# Minibinder variants against osmotically inducible protein C

The target is bacterial osmotically inducible protein C.

Target sequence: MAQGEVRNYAVRARSTDTHGRVLCNVRNHHFIVDGPIQNGCPGEEVTPAELFLTGIAACGVELLQAFAKADQVPLRAVNVEISGVLDRGNPVRRDVSVLNSVHLRFQFAGVTEAQGAALIDKFKGR

Starting binder sequence: MKKRLLEKAVVTDKDGLAFELEITVITDEDSDIITYDIDMKNVDGEGTSSDFGFLSAALRPDAI

Here is the predicted structure of the unmutated complex.
């Protein structure tokens, strides 16, 4: 009866006395997120965009490990790097704020090229 | 070190976001680490429909 399980997520964010410095709370964890210097914010702690990309990367590692376990692929280690470009002077779309481009780098240890390609294919949205 | 193109296409995710996709694999005879580079560049247009969701979410900076 694990299928159809409901998972509930809640996050909180509130302003501080410093412009662009945000106090975040998730369950019993507390951390600061700063807007970037480019927006007149402190830029000392991770930015919202970086935290968003971190979530994608972390979920990618977990998902790839799950795929490998299910398919009995001998994945010894996996690393994920994400970088992105935002050029506000040359936006791609006016109706939605999107990055101009994103680069992901996946590194797998312990798998064949065929196994690695299969993991990437599942990760793409299957 | 060997680098090989696995895929290059223009695709559109289910939310209508079109992007140029390029996937390359990088191997090194001196290492058992296999690297996959995925480059996604937003374009103004349409590509082949796909079920992209998780990877293409990285293109949306709604969290900035």
């Amino acid at each position: 009866m694990a299928q159809g399980e409901v998972r509930n997520y809640a996050v909180r964010a509130r302003s501080t006395d410093t412009h662009g410095r945000v106090l975040c709370n998730v369950r019993n964890h507390h951390f600061i997120v700063d807007g970037p210097i480019q927006n007149g914010c402190p830029g000392e702690e991770v930015t919202p965009a970086e935290l968003f990309l971190t979530g994608i990367a972390a979920c990618g590692v977990e998902l790839l490990q799950a795929f490998a376990k299910a398919d009995q692929v001998p994945l010894r280690a996996v690393n994920v790097e994400i970088s992105g470009v935002l050029d506000r002077g040359n936006p791609v779309r006016r109706d939605v704020s999107v990055l101009n481009s994103v680069h992901l780098r996946f590194q797998f240890a312990g798998v064949t090229e065929a196994q690695g390609a299969a993991l990437i294919d599942k990760f793409k949205g299957r | 070190m060997k680098k090989r193109l696995l895929e290059k296409a223009v695709v559109t995710d289910k939310d209508g976001l079109a992007f140029e996709l390029e996937i390359t694999v990088i191997t090194d005879e001196d290492s058992d680490i296999i690297t996959y580079d995925i480059d996604m560049k937003n374009v103004d247009g349409e590509g082949t429909s796909s079920d992209f969701g998780f990877l293409s979410a990285a293109l949306r900076p709604d969290a900035i």

All structures and binding effects described here are computed, not measured.

## Y36I/D51Q

Binder Y36, on strand 3, contacts target F108, G116, A117 and I120 and hydrogen-bonds to the backbone of E113 and A117. Binder loop residue D51 grazes target G125.

Predicted affinity is essentially unchanged, so the starting design remains the parent, the best so far. I36 loses the side-chain hydrogen bonds and the A117 contact but still pairs with target F106, while Q51 stays peripheral. Retained hydrophobic packing may suffice.

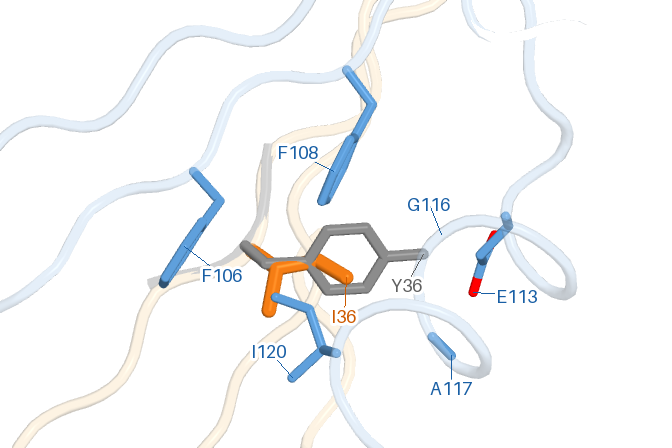
Y36I with target F106, F108, E113 and I120, showing the old side chain in gray, the new in orange and target residues in blue. Throughout, dashed lines are the polar contacts of just the one model drawn; only those that persist from model to model count as bonds in the text.

## Y36F

This replacement removes only the hydroxyl through which binder Y36 bonds to the target backbone. It is predicted to be tolerated, without displacing the parent. F36 still meets target F108, G116, A117 and I120, suggesting that the hydroxyl is dispensable.

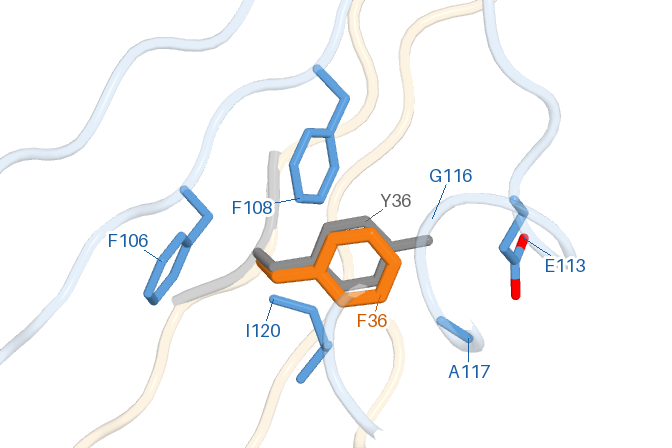
Y36F beside target F108, E113, A117 and I120.

## G53P

G53, in the binder's helix, only brushes target K124. The variant ranks higher and becomes the parent. P53 rests against target R126, and binder P61 now reaches target L53. Proline may help both by adding nonpolar surface and by stiffening the start of the helix.

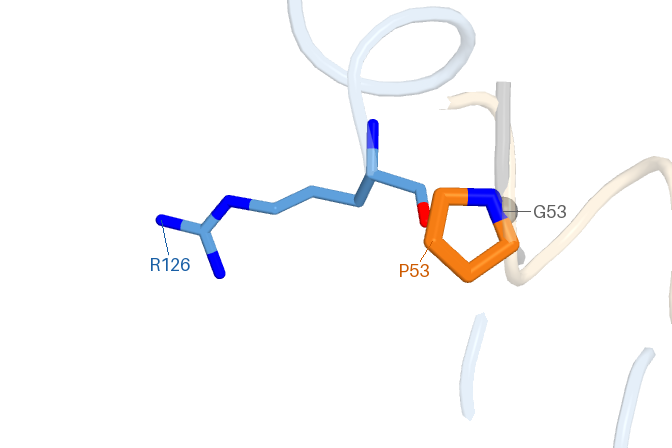
G53P next to target R126.

## F54M/P61L

In the binder's helix, F54 lies against target C59, F123 and R126, and P61 against target A49, F52, L53 and L99.

Predicted affinity rises, and both replacements are carried forward. M54 adds target I56, while L61 keeps proline's partners. Flexible methionine may fit this hydrophobic patch better, and leucine may relax the helix, but this variant cannot separate their effects.

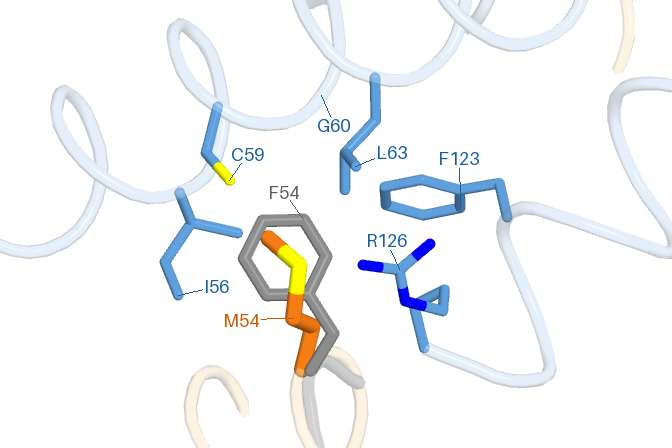
F54M among target I56, C59, F123 and R126.

## M54F

Binder M54, which contacts target I56, C59, F123 and R126, reverts to phenylalanine while L61 stays. The variant ranks lower, supporting a contribution from methionine itself. F54 keeps those partners and adds target L63, so contacts alone do not explain the drop. The rigid ring may fit less comfortably.

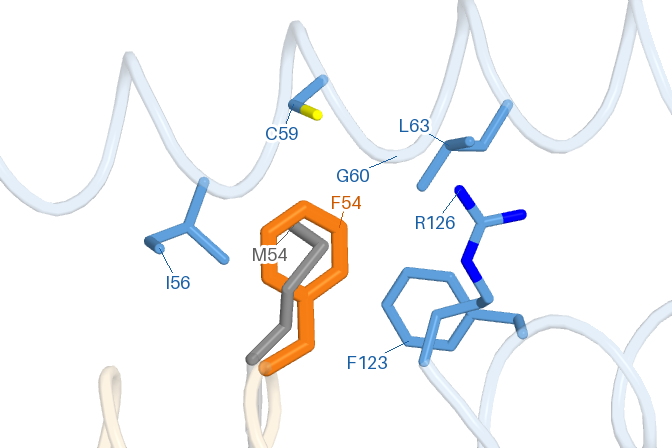
M54F with target I56, C59, L63 and F123.

## E7I/D37A

Binder E7, on strand 1, forms a salt bridge with target K124 but sits near the like-charged D121. Binder D37, on strand 3, touches target H103 and forms a salt bridge with R105.

Predicted affinity falls sharply. I7 makes only nonpolar contact with K124, and A37 scarcely reaches the target. Losing the salt bridges is the likely cause, though neither replacement can be blamed individually.

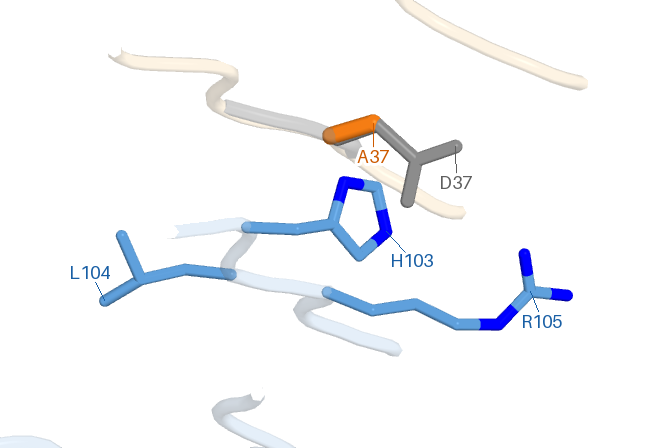
D37A opposite target H103, L104 and R105.

## M54A

Alanine truncates binder M54, which spans target I56, C59, F123 and R126. This is expected to be a weaker binder than the parent. A54 keeps only the backbone hydrogen bond to R126. Together with the phenylalanine result, this suggests that the site prefers a long but adaptable side chain.

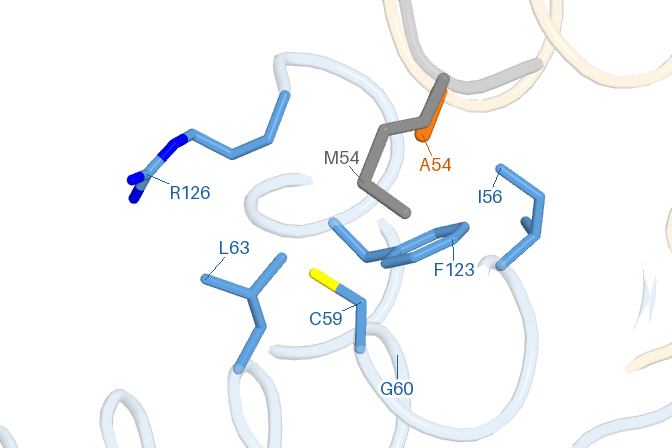
M54A facing target I56, C59, F123 and R126.

## I26V

Binder I26, on strand 2, has only glancing contact with target R105. The variant ranks level with the parent and is not kept. V26 has no persistent target partner, so the missing methyl group probably contributes little.

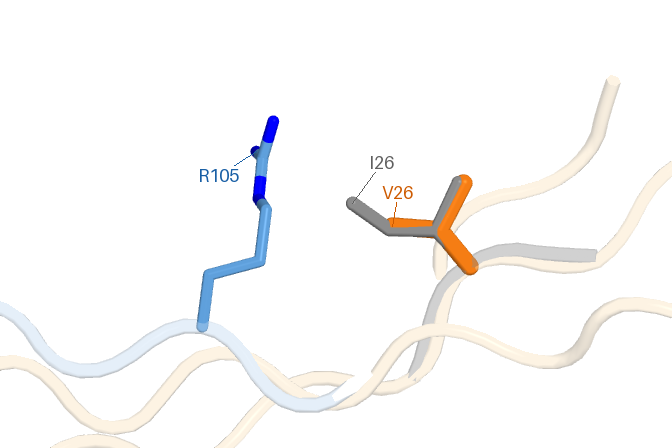
I26V near target R105.

## P53S/M54F

Binder P53 leans on target R126, and neighboring M54 occupies the patch around target I56, C59 and F123. The pair is predicted to be severely damaging.

S53 hardly touches R126, while F54 keeps methionine's partners. Binder L55 also loses target L104 and K124. Because the drop exceeds that of M54F alone, proline probably matters, perhaps by holding the helix in position.

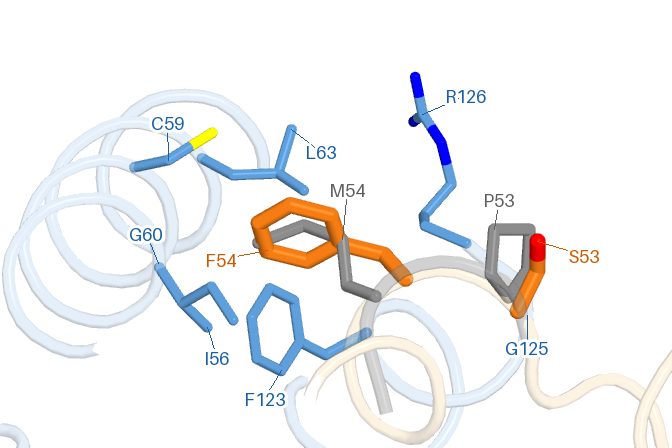
P53S/M54F with target I56, C59, F123 and R126.

## L21S

Binder L21, on strand 2, only skims target K124. Serine here is expected to hurt greatly. S21 makes no steady target contact, and binder M40, L55 and L59 each lose an interaction with the target. So small a direct contact hardly explains the result; leucine may instead support the binder's own hydrophobic core.

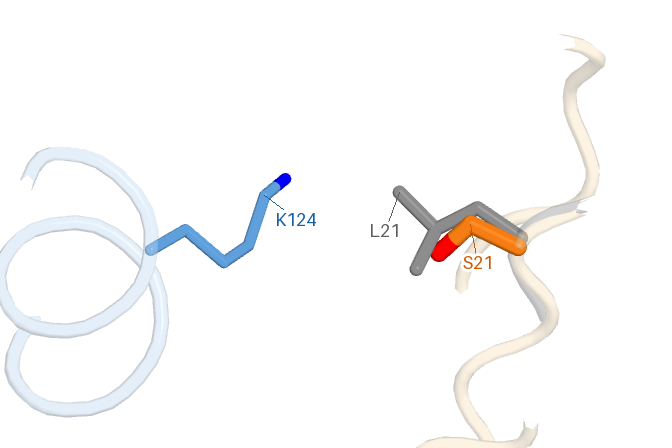
L21S near target K124.

## A58F

A58, in the binder's helix, sits against target V102. With phenylalanine, the variant ranks far lower. F58 reaches target L53, I56, I82, V102 and L104, but binder M54 loses target I56 and C59. The bulky ring probably crowds the site and displaces a useful neighbor.

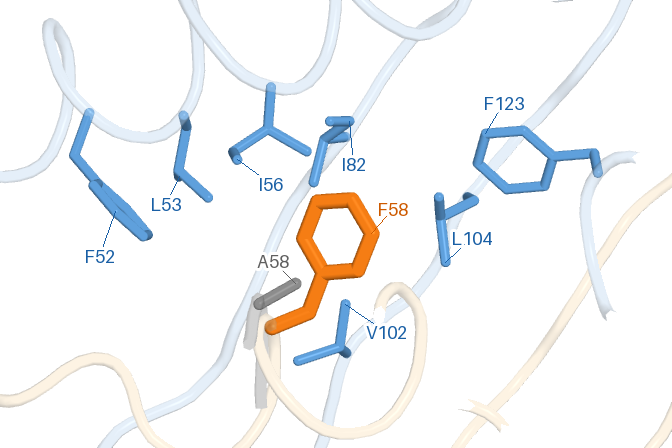
A58F among target L53, I56, I82, V102 and L104.

## I64V

The binder's last residue, I64, hydrogen-bonds through its backbone to target N39. Predicted affinity holds steady, and the parent is retained. V64 adds a backbone bond to target R88, while binder L59 loses its hold on target L99. These shifts may offset each other.

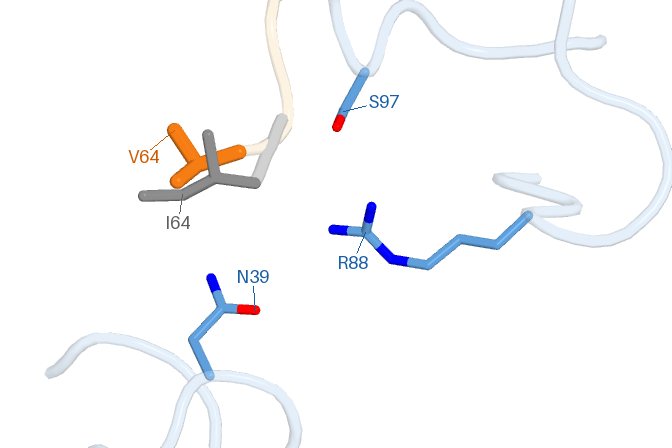
I64V with target N39, R88 and S97.

## L59D

L59, in the binder's helix, contacts target L99, S101 and V102 and shares a backbone hydrogen bond with L99. Aspartate is predicted to be damaging. D59 keeps that bond but none of the packing, probably because a short, charged side chain suits this largely nonpolar surface poorly.

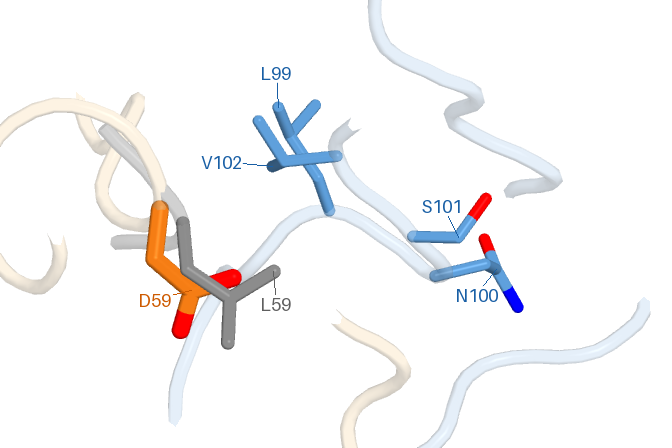
L59D beside target L99, S101 and V102.

## N42V

Binder N42, on strand 3, touches target V92 and N100, pairs with the N100 backbone and hydrogen-bonds to the backbone of L99.

Valine is predicted to be advantageous, and this variant becomes the parent. V42 gives up the L99 bond but keeps the pairing and gains target V98, which binder L17 also contacts. A nonpolar, strand-favoring residue plausibly suits the nearby target valines.

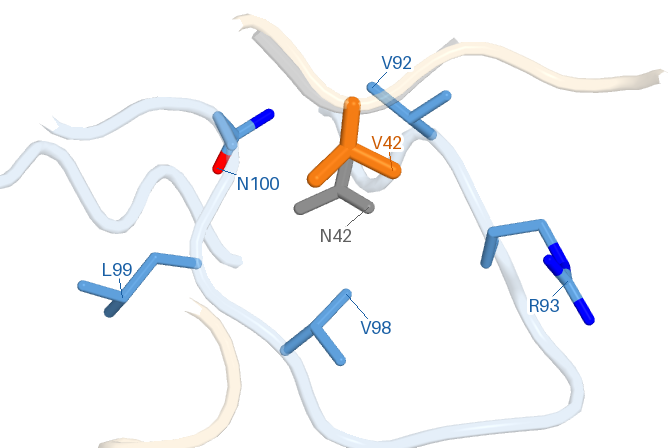
N42V with target V92, V98, L99 and N100.

## L59Y

In the new parent, binder L59 lies against target S101 and V102 and bonds to the L99 backbone. With tyrosine, predicted affinity falls steeply.

Y59 keeps the backbone bond but trades S101 and V102 for V98, while binder V42 loses V98 and binder M40 loses V102. The ring seems too large for leucine's place. Like aspartate, it forfeits the packing against V102.

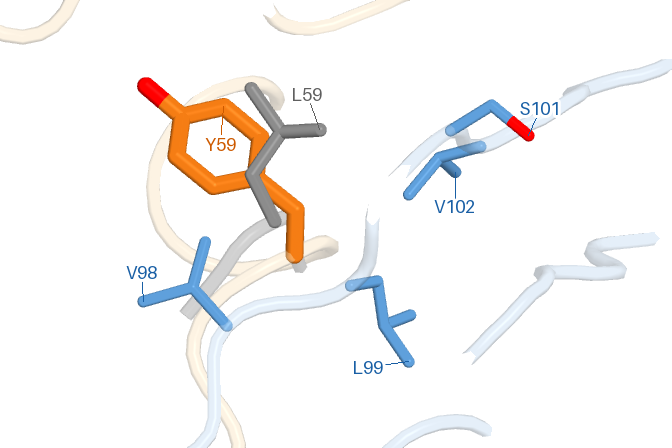
L59Y near target V98, L99, S101 and V102.

## L61M

L61, in the binder's helix, nestles against target A49, F52, L53 and L99. The variant ranks about the same, leaving the parent in place. M61 reaches the same residues, suggesting that either aliphatic side chain can fill this patch.

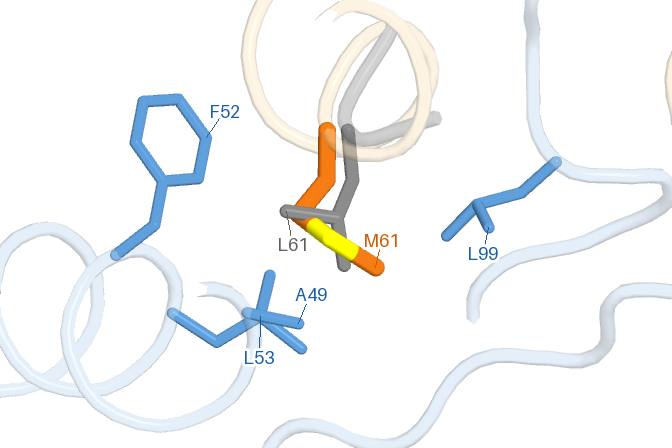
L61M against target A49, F52, L53 and L99.

## Final design

The best design carries N42V/G53P/F54M/P61L. It ranks far higher than the starting design, and its interface is predicted with confidence.

Final binder sequence: MKKRLLEKAVVTDKDGLAFELEITVITDEDSDIITYDIDMKVVDGEGTSSDFPMLSAALRLDAI

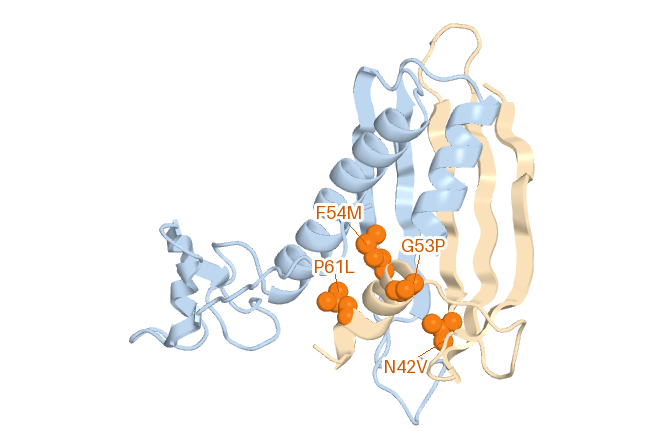
The final complex, with the target in pale blue, the binder in pale orange and side chains that differ from the start as orange spheres.

## What the target wants

The predictions favor a binder whose strand 3 pairs, through positions 34, 36, 38, 40 and 42, with the target strand from N100 to F108. Along it, they accept tyrosine, phenylalanine or apparently isoleucine at 36 and prefer valine to asparagine at 42. Acidic residues at binder positions 7 and 37, facing target K124 and R105, appear worth keeping, although they were only replaced together.

In the binder's helix, the predictions favor proline at 53 against target R126, flexible methionine at 54, small alanine at 58, leucine at 59, and leucine or methionine at 61. They also favor keeping leucine at 21, probably for the fold, while 26 and 64 accept valine.

They disfavor phenylalanine at 54 or 58, alanine at 54, aspartate or tyrosine at 59, and serine at 21. On this target, a well-fitted hydrophobic side chain is expected to serve better than a bulkier one that touches more residues.